Researcher: The target is a polyketide cyclase from Heyndrickxia: MAHYKFETKWVFDASSSATMDQVWDVLRSHEYEKWWEGVKAKVLESGDESGIGELRESFFKTKLPYTLSFKNRLTALEKPHLIQLEAYGELEGTGTYHISKSNKLIEVIYIWDVITTKHWMNIMAPIMRPMFKWNHDQVMHQGAVGLAKHLNMKLVQG

The starting nanobody, numbered sequentially, is: EVKLVESGGGLVQPGGSLRLSCAASGSFFEDMAVGWYRQTPGKQRDLVADIGILGRTYYGDSVKGRFTISRDNTKNTVYLQMNSLKPEDTAVYYCYGKFIFLDPYWGQGTQVTVSS

Predicted complex (target, then binder):
Amino acid sequence: MAHYKFETKWVFDASSSATMDQVWDVLRSHEYEKWWEGVKAKVLESGDESGIGELRESFFKTKLPYTLSFKNRLTALEKPHLIQLEAYGELEGTGTYHISKSNKLIEVIYIWDVITTKHWMNIMAPIMRPMFKWNHDQVMHQGAVGLAKHLNMKLVQG
Amino acid sequence: EVKLVESGGGLVQPGGSLRLSCAASGSFFEDMAVGWYRQTPGKQRDLVADIGILGRTYYGDSVKGRFTISRDNTKNTVYLQMNSLKPEDTAVYYCYGKFIFLDPYWGQGTQVTVSS
């Protein structure tokens, strides 16, 4: 199996407007197209009263001639600090948002830890590994910019 | 290139069973997530069931407990066993396959009709 682990850190200056609760609510929401350029989602299955078990299909428009998509299920929700999901399909793994605040800064750490078949990736890896990393970085930067704009925060790092 | 060919559709009475098969031509079937969608006239395709590269399955709420998806990587084939069929299961059933980094491949569809 081929393993991909990405860690992204977003830091926002939220001294004038946004709260951790608001950041959590936006990140928890499946309405990504309202703020995250190139990202859409739709709900396939509702979760319980807290939202755990909600299954979504997420679509990521790339600069390459394809759309990346996979299913993800919410597995842990601890407002306002934690959102965890499990992905499966053509890859399997976990995504975790950690949200914290120190003084005026809100920090979001996203850890994306997934595996896929190494047979397919061994053939494609010389090209796909750099392109996957580059595309991931572009998508995550667009997310940082979009969230900052959506909640009227300044992007400090992202 | 991957081609997906469905078979096993047809007319069946309520309460009956059908088994759909989808044979994939080409290489790397075991690297592909595979599954079934269905479509009734005037509606979008609905996900019926799928099975990932490590065998994890998903079933739509309306078919849970009645349908079973499975895959045989030695035969490059995905199956949908449909039991306790109802008139609302009537639809065109499409096989699909998805590799990471590629758009999905779709079959041409097979009609399932549940009618007395």
């Amino acid at each position: 199996m081929a393993h991909y682990k990405f860690e992204t850190k977003w830091v926002f200056d939220a001294s004038s407007s946004a709260t951790m609760d608001q950041v959590w609510d936006v990140l928890r929401s499946h309405e990504y197209e309202k703020w995250w350029e190139g990202v859409k989602a739709k709900v396939l299955e509702s979760g319980d009263e807290s939202g755990i078990g909600e299954l979504r299909e997420s679509f990521f428009k790339t600069k390459l001639p394809y759309t990346l998509s996979f299913k993800n299920r919410l597995t842990a929700l601890e407002k306002p600090h934690l959102i965890q999901l499990e992905a499966y399909g053509e890859l399997e793994g976990t995504g975790t948002y950690h949200i914290s605040k120190s003084n005026k800064l809100i920090e979001v750490i996203y850890i994306w830890d997934v595996i896929t078949t190494k047979h397919w990736m061994n053939i494609m890896a010389p090209i796909m590994r750099p392109m996957f990393k580059w595309n991931h970085d572009q998508v995550m930067h667009q997310g940082a910019v979009g969230l900052a704009k959506h909640l009227n925060m300044k992007l400090v790092q992202g | 290139e991957v081609k997906l060919v469905e078979s096993g559709g047809g007319l069946v009475q309520p309460g009956g069973s059908l088994r759909l098969s989808c044979a994939a031509s080409g290489s790397f079937f075991e690297d592909m997530a595979v599954g079934w969608y269905r479509q009734t006239p005037g509606k979008q395709r609905d996900l019926v069931a799928d099975i990932g590269i490590l065998g994890r399955t998903y079933y739509g709420d309306s078919v849970k407990g009645r349908f079973t998806i499975s895959r045989d990587n030695t035969k490059n084939t995905v199956y949908l066993q449909m039991n306790s069929l109802k008139p609302e299961d009537t639809a065109v059933y499409y096989c699909y396959g998805k590799f990471i980094f590629l758009d999905p491949y779709w079959g041409q569809g097979t009609q399932v009709t549940v009618s007395s």

Modeller: All structures and outcomes here are computed from predicted interfaces, not measured.

Researcher: Binder Tyr58, in CDR2, rests against target Glu45, Leu55 and Tyr88. What does p.Tyr58Leu do?

Modeller: It is expected to help greatly, and this variant becomes the incumbent, the design that subsequent edits build on. Leucine sits against target Leu55, Lys71 and Tyr88, while binder Tyr37 gains a hydrogen bond to that lysine. A smaller hydrophobic side chain probably fits this patch better.

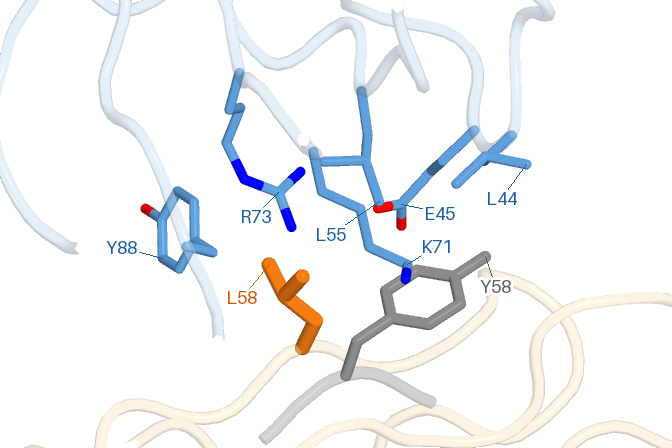
The p.Tyr58Leu edit is shown with the old side chain gray, the new one orange, and target residues including Leu55, Lys71 and Tyr88 blue. Only one of the repeated predictions is pictured each time, with dashes for its possible hydrogen bonds; only those that persist from model to model count as bonds in the text.

Researcher: What about p.Ala33Leu, p.Arg56Gly, p.Leu102Gly and p.Pro104Glu? Ala33 touches target Gly89 and Glu90, Arg56 pairs with Glu86 and Glu92, Leu102 meets Trp120, and Pro104 has no steady partner.

Modeller: The combination is strongly disfavored by the calculation. No reliable pose emerges, so lost salt bridges and crowding at binder position 33 are only possible explanations.

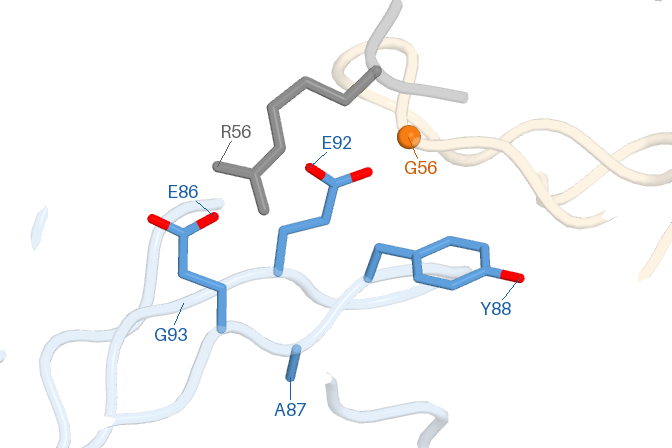
The p.Arg56Gly site appears beside target Glu86, Tyr88 and Glu92.

Researcher: In CDR3, take p.Phe99Leu, p.Ile100Ala, p.Phe101Tyr and p.Leu102Met. Phe101 contacts target Leu68, Met121, Met128 and Phe132; the others touch Trp120, with Ile100 also reaching Leu91.

Modeller: This variant is predicted to bind more tightly and becomes the incumbent. Tyr101 lies among target Tyr4, Leu68, Phe70, Leu91, Met124 and Phe132 and hydrogen-bonds to Trp112. The other three keep contact with target Trp120. Tyrosine plausibly suits a greasy pocket containing a polar partner, though no edit is isolated.

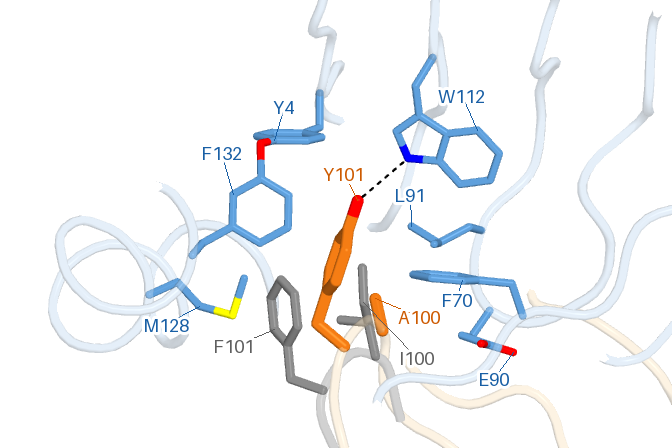
Edits p.Phe101Tyr and p.Ile100Ala appear with target Phe70, Leu91, Trp112 and Phe132.

Researcher: How about p.Phe28Ile, p.Leu58Tyr, p.Ala100Leu and p.Tyr101Phe? Phe28 lies on target His119, Trp120 and Ile123, Leu58 on Leu55 and Tyr88, and Ala100 on Leu91, while Tyr101 occupies that pocket.

Modeller: Together they are expected to hurt badly. Ile28 makes scant contact, Phe101 loses the bond to target Trp112, and binder Tyr37 releases target Lys71. These losses, with tyrosine back at 58, seem to outweigh the added packing of binder Leu100.

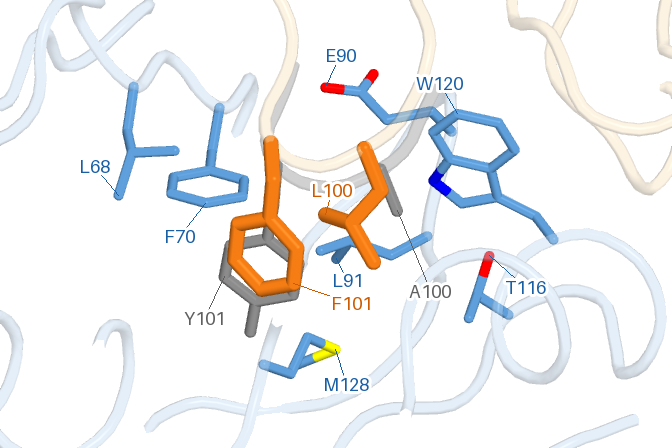
Edits p.Tyr101Phe and p.Ala100Leu are drawn with target Leu68, Leu91 and Trp120.

Researcher: Consider p.Ala33Ser, p.Asp50Glu, p.Ile53Phe and p.Asp103Glu. Ala33 meets target Gly89 and Glu90; Asp50 grazes Lys71 and Tyr88; Ile53 contacts Met1, Glu90, Thr116 and Thr117; Asp103 touches Tyr66.

Modeller: The calculation favors this set, making it the incumbent. Glu50 forms a salt bridge with target Lys71, despite nearby Glu90. Phe53 additionally covers target Leu91, Glu92 and Ile115, Glu103 hydrogen-bonds to the target's Thr67 backbone, and Ser33 keeps alanine's partners. Longer acids and a broader ring may all extend the binder's reach.

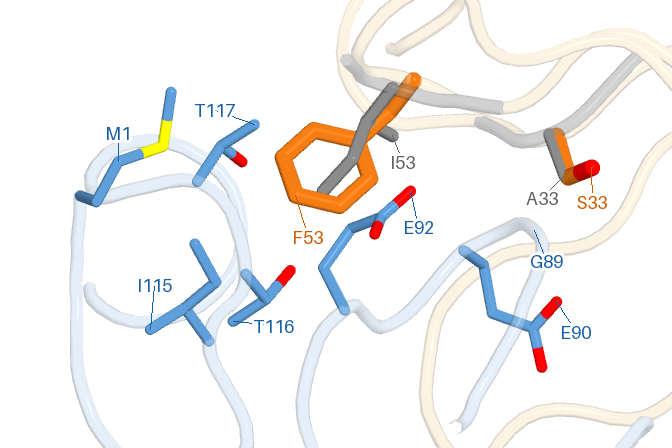
Edits p.Ile53Phe and p.Ala33Ser appear near target Gly89, Glu90 and Ile115.

Researcher: And p.Arg56Gly alone? The arginine forms salt bridges with target Glu86 and Glu92, and hydrogen bonds with Ala87 and Tyr88.

Modeller: That variant is predicted to bind more weakly. Glycine only brushes target Glu92, suggesting that this acidic patch rewards a long, positive side chain.

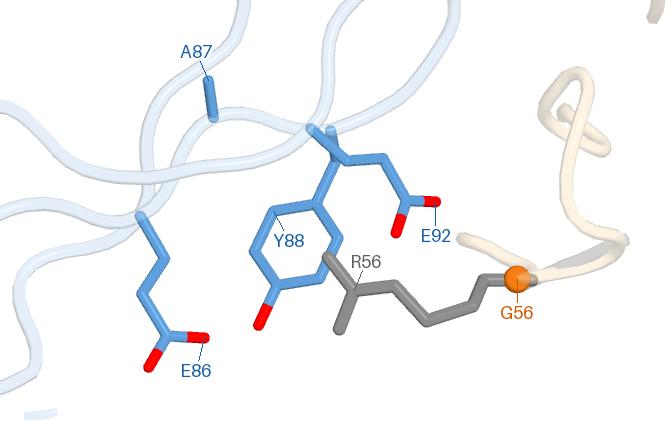
The p.Arg56Gly edit is shown with target Glu86, Ala87, Tyr88 and Glu92.

Researcher: What of p.Ser27Tyr, p.Phe53Gly, p.Leu54Asp and p.Tyr59Lys? Ser27 and Tyr59 skim target His119 and Glu45 respectively, Phe53 covers the surface around Glu90, and Leu54 touches Met1 and Glu92.

Modeller: The result is less likely to bind, by the model. Gly53 gives up the ring's packing, and Asp54 puts negative charge beside target Glu92. Both probably cost more than Lys59 recovers through a backbone hydrogen bond to target Glu45.

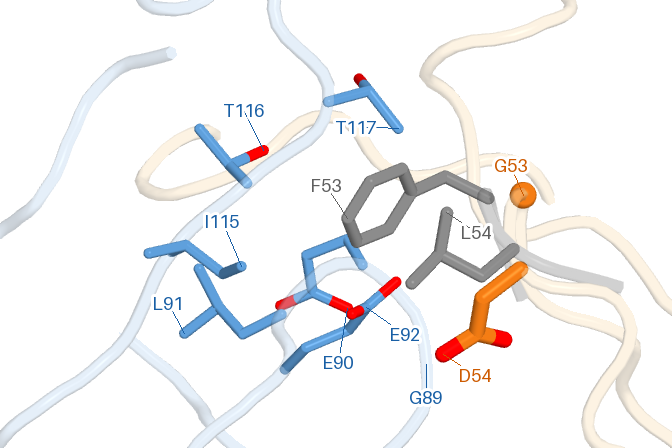
Edits p.Phe53Gly and p.Leu54Asp appear with target Glu90, Glu92 and Ile115.

Researcher: Binder Leu58 contacts target Leu55 and Tyr88, with its backbone bonded to the latter. How does p.Leu58Lys fare?

Modeller: It is expected to hurt severely. The binder cannot be placed with confidence, perhaps because a charge is poorly tolerated on this hydrophobic patch near target Lys71 and Arg73.

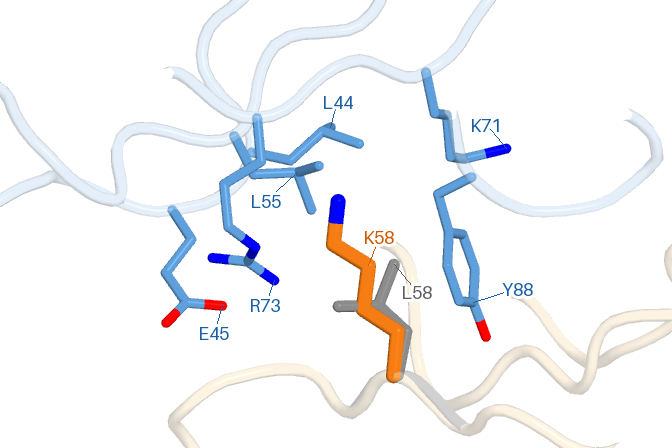
The p.Leu58Lys variant is overlaid on the incumbent's pose near target Leu55, Lys71, Arg73 and Tyr88.

Researcher: Suppose the edits are p.Glu50Asp, p.Phe53Val, p.Leu54Arg and p.Tyr101Phe. The old residues engage target Lys71, the Glu90 surface, Met1 with Glu92, and the Trp112 pocket, respectively.

Modeller: Weaker binding is predicted. Arg54 gains a salt bridge to target Glu92, but binder Arg56 loses its own. Asp50 scarcely reaches target Lys71, Val53 covers less surface, and Phe101 lacks the hydrogen bond. The new ion pair apparently cannot compensate.

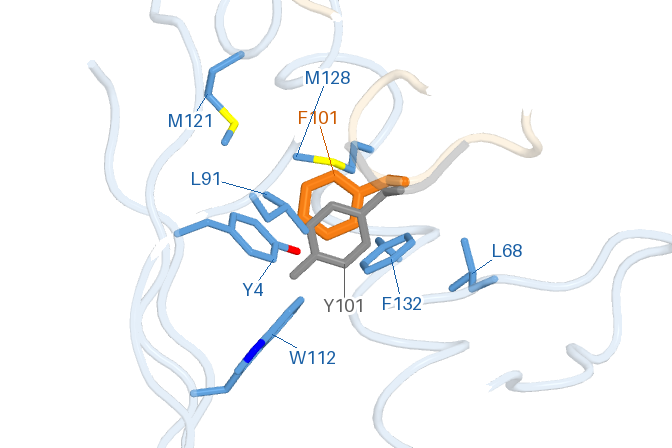
The p.Tyr101Phe edit is drawn among target Tyr4, Leu91, Trp112 and Phe132.

Researcher: What happens with p.Glu30Ser, p.Asp31Gly, p.Leu58Gln and p.Tyr59Asn? Asp31 hydrogen-bonds to target Thr117 and His119, Leu58 rests on Leu55 and Tyr88, and the other two make only glancing contact.

Modeller: By the model, this variant is far less likely to bind. It has no dependable pose; removing the CDR1 hydrogen bonds and making position 58 polar are both plausible causes.

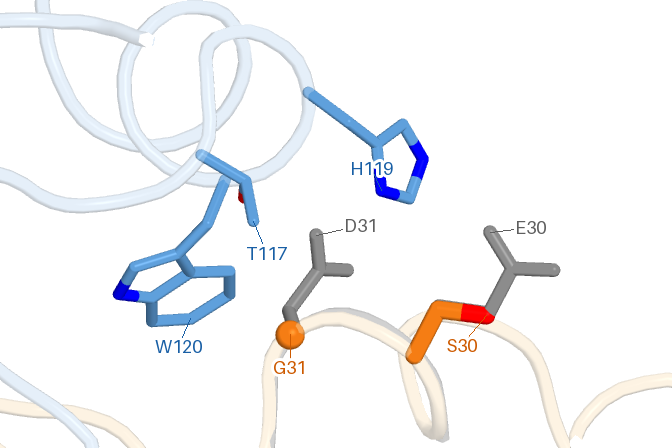
Edits p.Asp31Gly and p.Glu30Ser are overlaid on the incumbent's pose beside target Thr117, His119 and Trp120.

Researcher: Take p.Glu30Lys, p.Ser33Tyr, p.Gly52Ala and p.Leu58Ser. Glu30 and Gly52 graze target Thr117 and Gly89 respectively, Ser33 meets Gly89 and Glu90, and Leu58 holds its hydrophobic patch.

Modeller: The calculation heavily disfavors them, and the binder's placement is uncertain. Extra bulk might crowd target Gly89, while serine would offer little of leucine's packing.

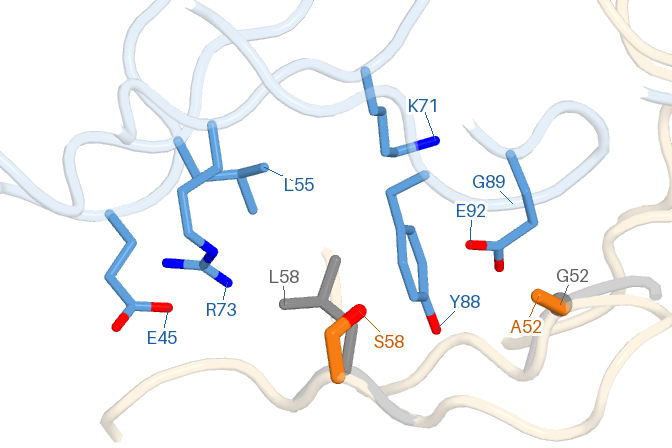
Edits p.Leu58Ser and p.Gly52Ala are superimposed on the incumbent's pose with target Leu55, Tyr88 and Gly89.

Researcher: Binder Ser27 just brushes target His119. What does p.Ser27Asn do?

Modeller: Predicted binding is about the same, so the incumbent stays. Asparagine makes equally faint contact, as would fit a position on the rim.

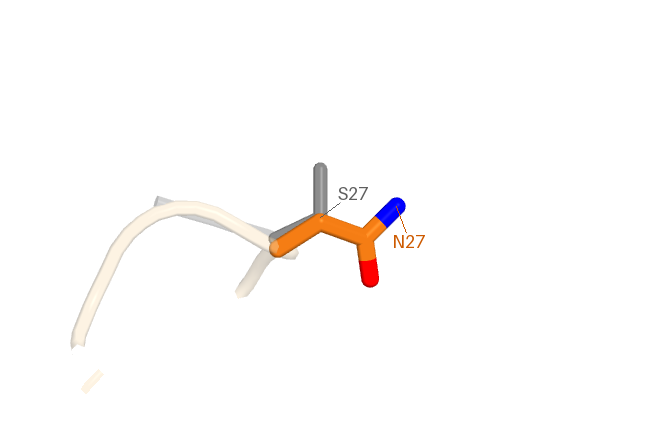
The p.Ser27Asn edit is shown with no target residue close enough to draw.

Researcher: How about p.Ser33Ala, p.Glu50Asp, p.Phe53Ile and p.Leu58Tyr? Ser33 and Phe53 adjoin target Gly89 and Glu90, Glu50 pairs with Lys71, and Leu58 meets Leu55 and Tyr88.

Modeller: These reversions are expected to hurt. Ala33 keeps the same partners and Asp50 retains the salt bridge, but Ile53 covers less surface and binder Arg56 stops packing against target Tyr88. Positions 53 and 58 are the likelier causes.

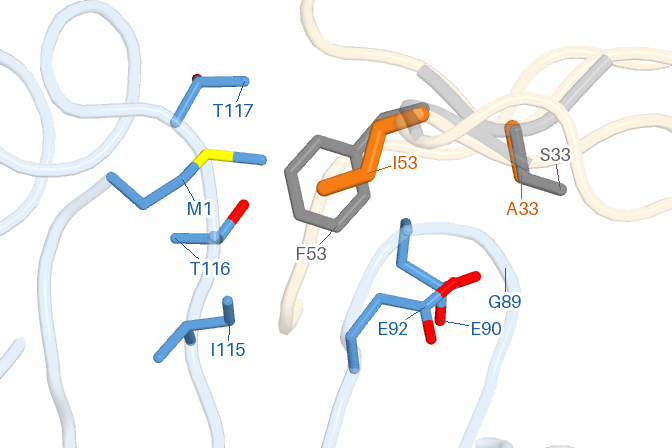
Edits p.Phe53Ile and p.Ser33Ala appear beside target Gly89, Glu90 and Thr116.

Researcher: And p.Phe53Leu, p.Leu54Met, p.Thr57Trp and p.Leu99Glu? Phe53 and Leu54 share target Met1 and Glu92, Thr57 skims Tyr88, and Leu99 leans on Trp120.

Modeller: This variant is predicted to bind much more weakly. Leu53 and Met54 both lose target Met1, Trp57 finds no stable partner, and Glu99 leaves target Trp120 to graze Glu90. Reduced hydrophobic packing in both loops probably contributes.

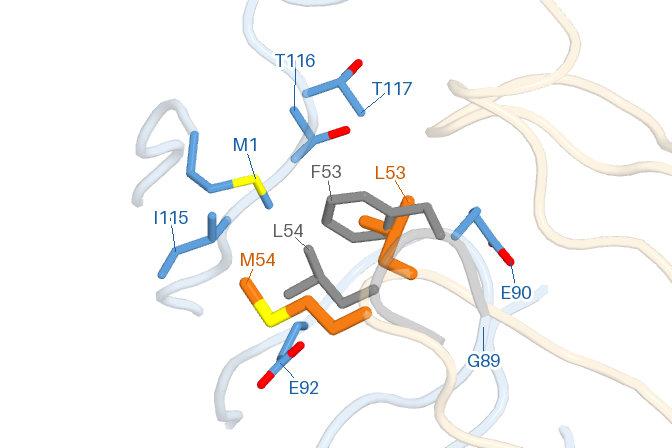
Edits p.Phe53Leu and p.Leu54Met are drawn with target Met1, Glu90 and Glu92.

Researcher: Consider p.Ser33Ala, p.Phe53Val, p.Ala100Ile and p.Tyr101Phe. Ser33 and Phe53 lie against target Glu90, Ala100 touches Leu91, and Tyr101 bonds to Trp112.

Modeller: The set is disfavored by the calculation. Ile100 gains contacts, but Val53 covers less, Phe101 loses target Trp112, and binder Arg56 loses its bridge to target Glu86. Added bulk at 100 seemingly cannot offset this.

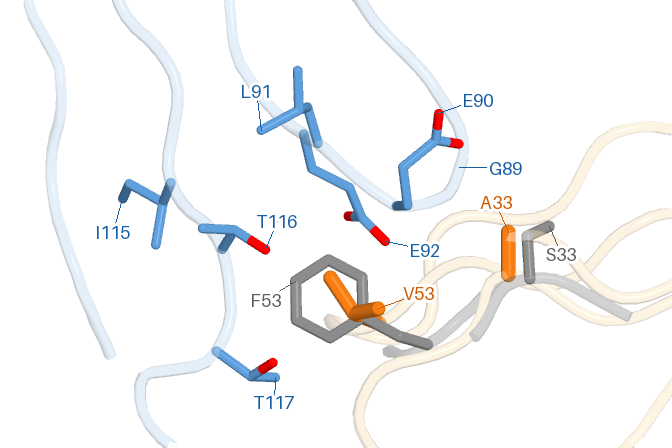
Edits p.Phe53Val and p.Ser33Ala appear with target Gly89, Glu90 and Thr117.

Researcher: What about p.Ser27Pro, at the serine that grazes target His119?

Modeller: It is expected neither to help nor to hurt, and is not kept. Proline likewise hardly meets that histidine, so little seems to depend on this side chain.

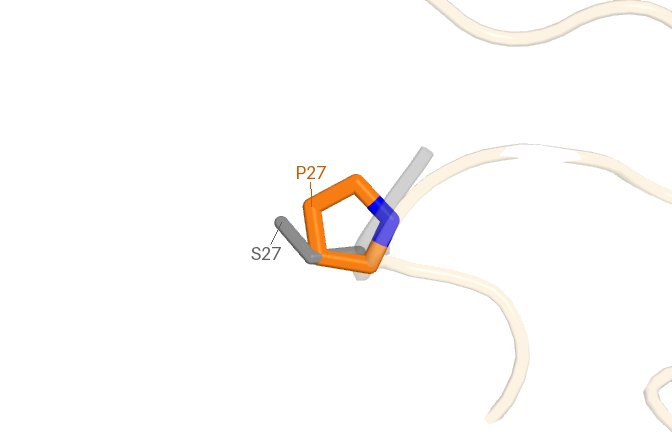
The p.Ser27Pro edit appears without target residues, none being near enough to draw.

Researcher: Which design comes out best overall?

Modeller: The incumbent, which carries p.Ala33Ser, p.Asp50Glu, p.Ile53Phe, p.Tyr58Leu, p.Phe99Leu, p.Ile100Ala, p.Phe101Tyr, p.Leu102Met and p.Asp103Glu. It has a confidently modelled interface and is predicted to bind far more tightly than the starting nanobody: EVKLVESGGGLVQPGGSLRLSCAASGSFFEDMSVGWYRQTPGKQRDLVAEIGFLGRTLYGDSVKGRFTISRDNTKNTVYLQMNSLKPEDTAVYYCYGKLAYMEPYWGQGTQVTVSS

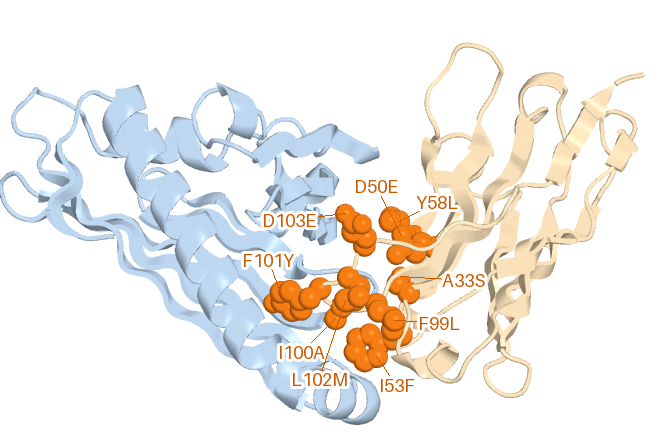
The whole complex shows the target pale blue and the binder pale orange, with side chains that differ from the start as orange spheres.

Researcher: What does this target want from a binder?

Modeller: The predictions favor leucine at binder position 58, against target Leu55 and Tyr88, and arginine at 56, by target Glu86 and Glu92. Single edits support both.

Grouped edits suggest a broad aromatic ring at 53, tyrosine at 101 to reach target Trp112, and glutamate at 50 for target Lys71. The favored design also keeps positions 33 and 100 small, surrounds target Trp120 with hydrophobic side chains at 28, 99 and 102, and retains Asp31 for target Thr117 and His119, and Lys98 for target Glu90. Binder position 27 appears tolerant.

The predictions argue against lysine or tyrosine at 58 and glycine at 56. Less certainly, they discourage other polar residues at 58, shrinking 53, and placing acids at 54 or 99 beside the target's glutamates.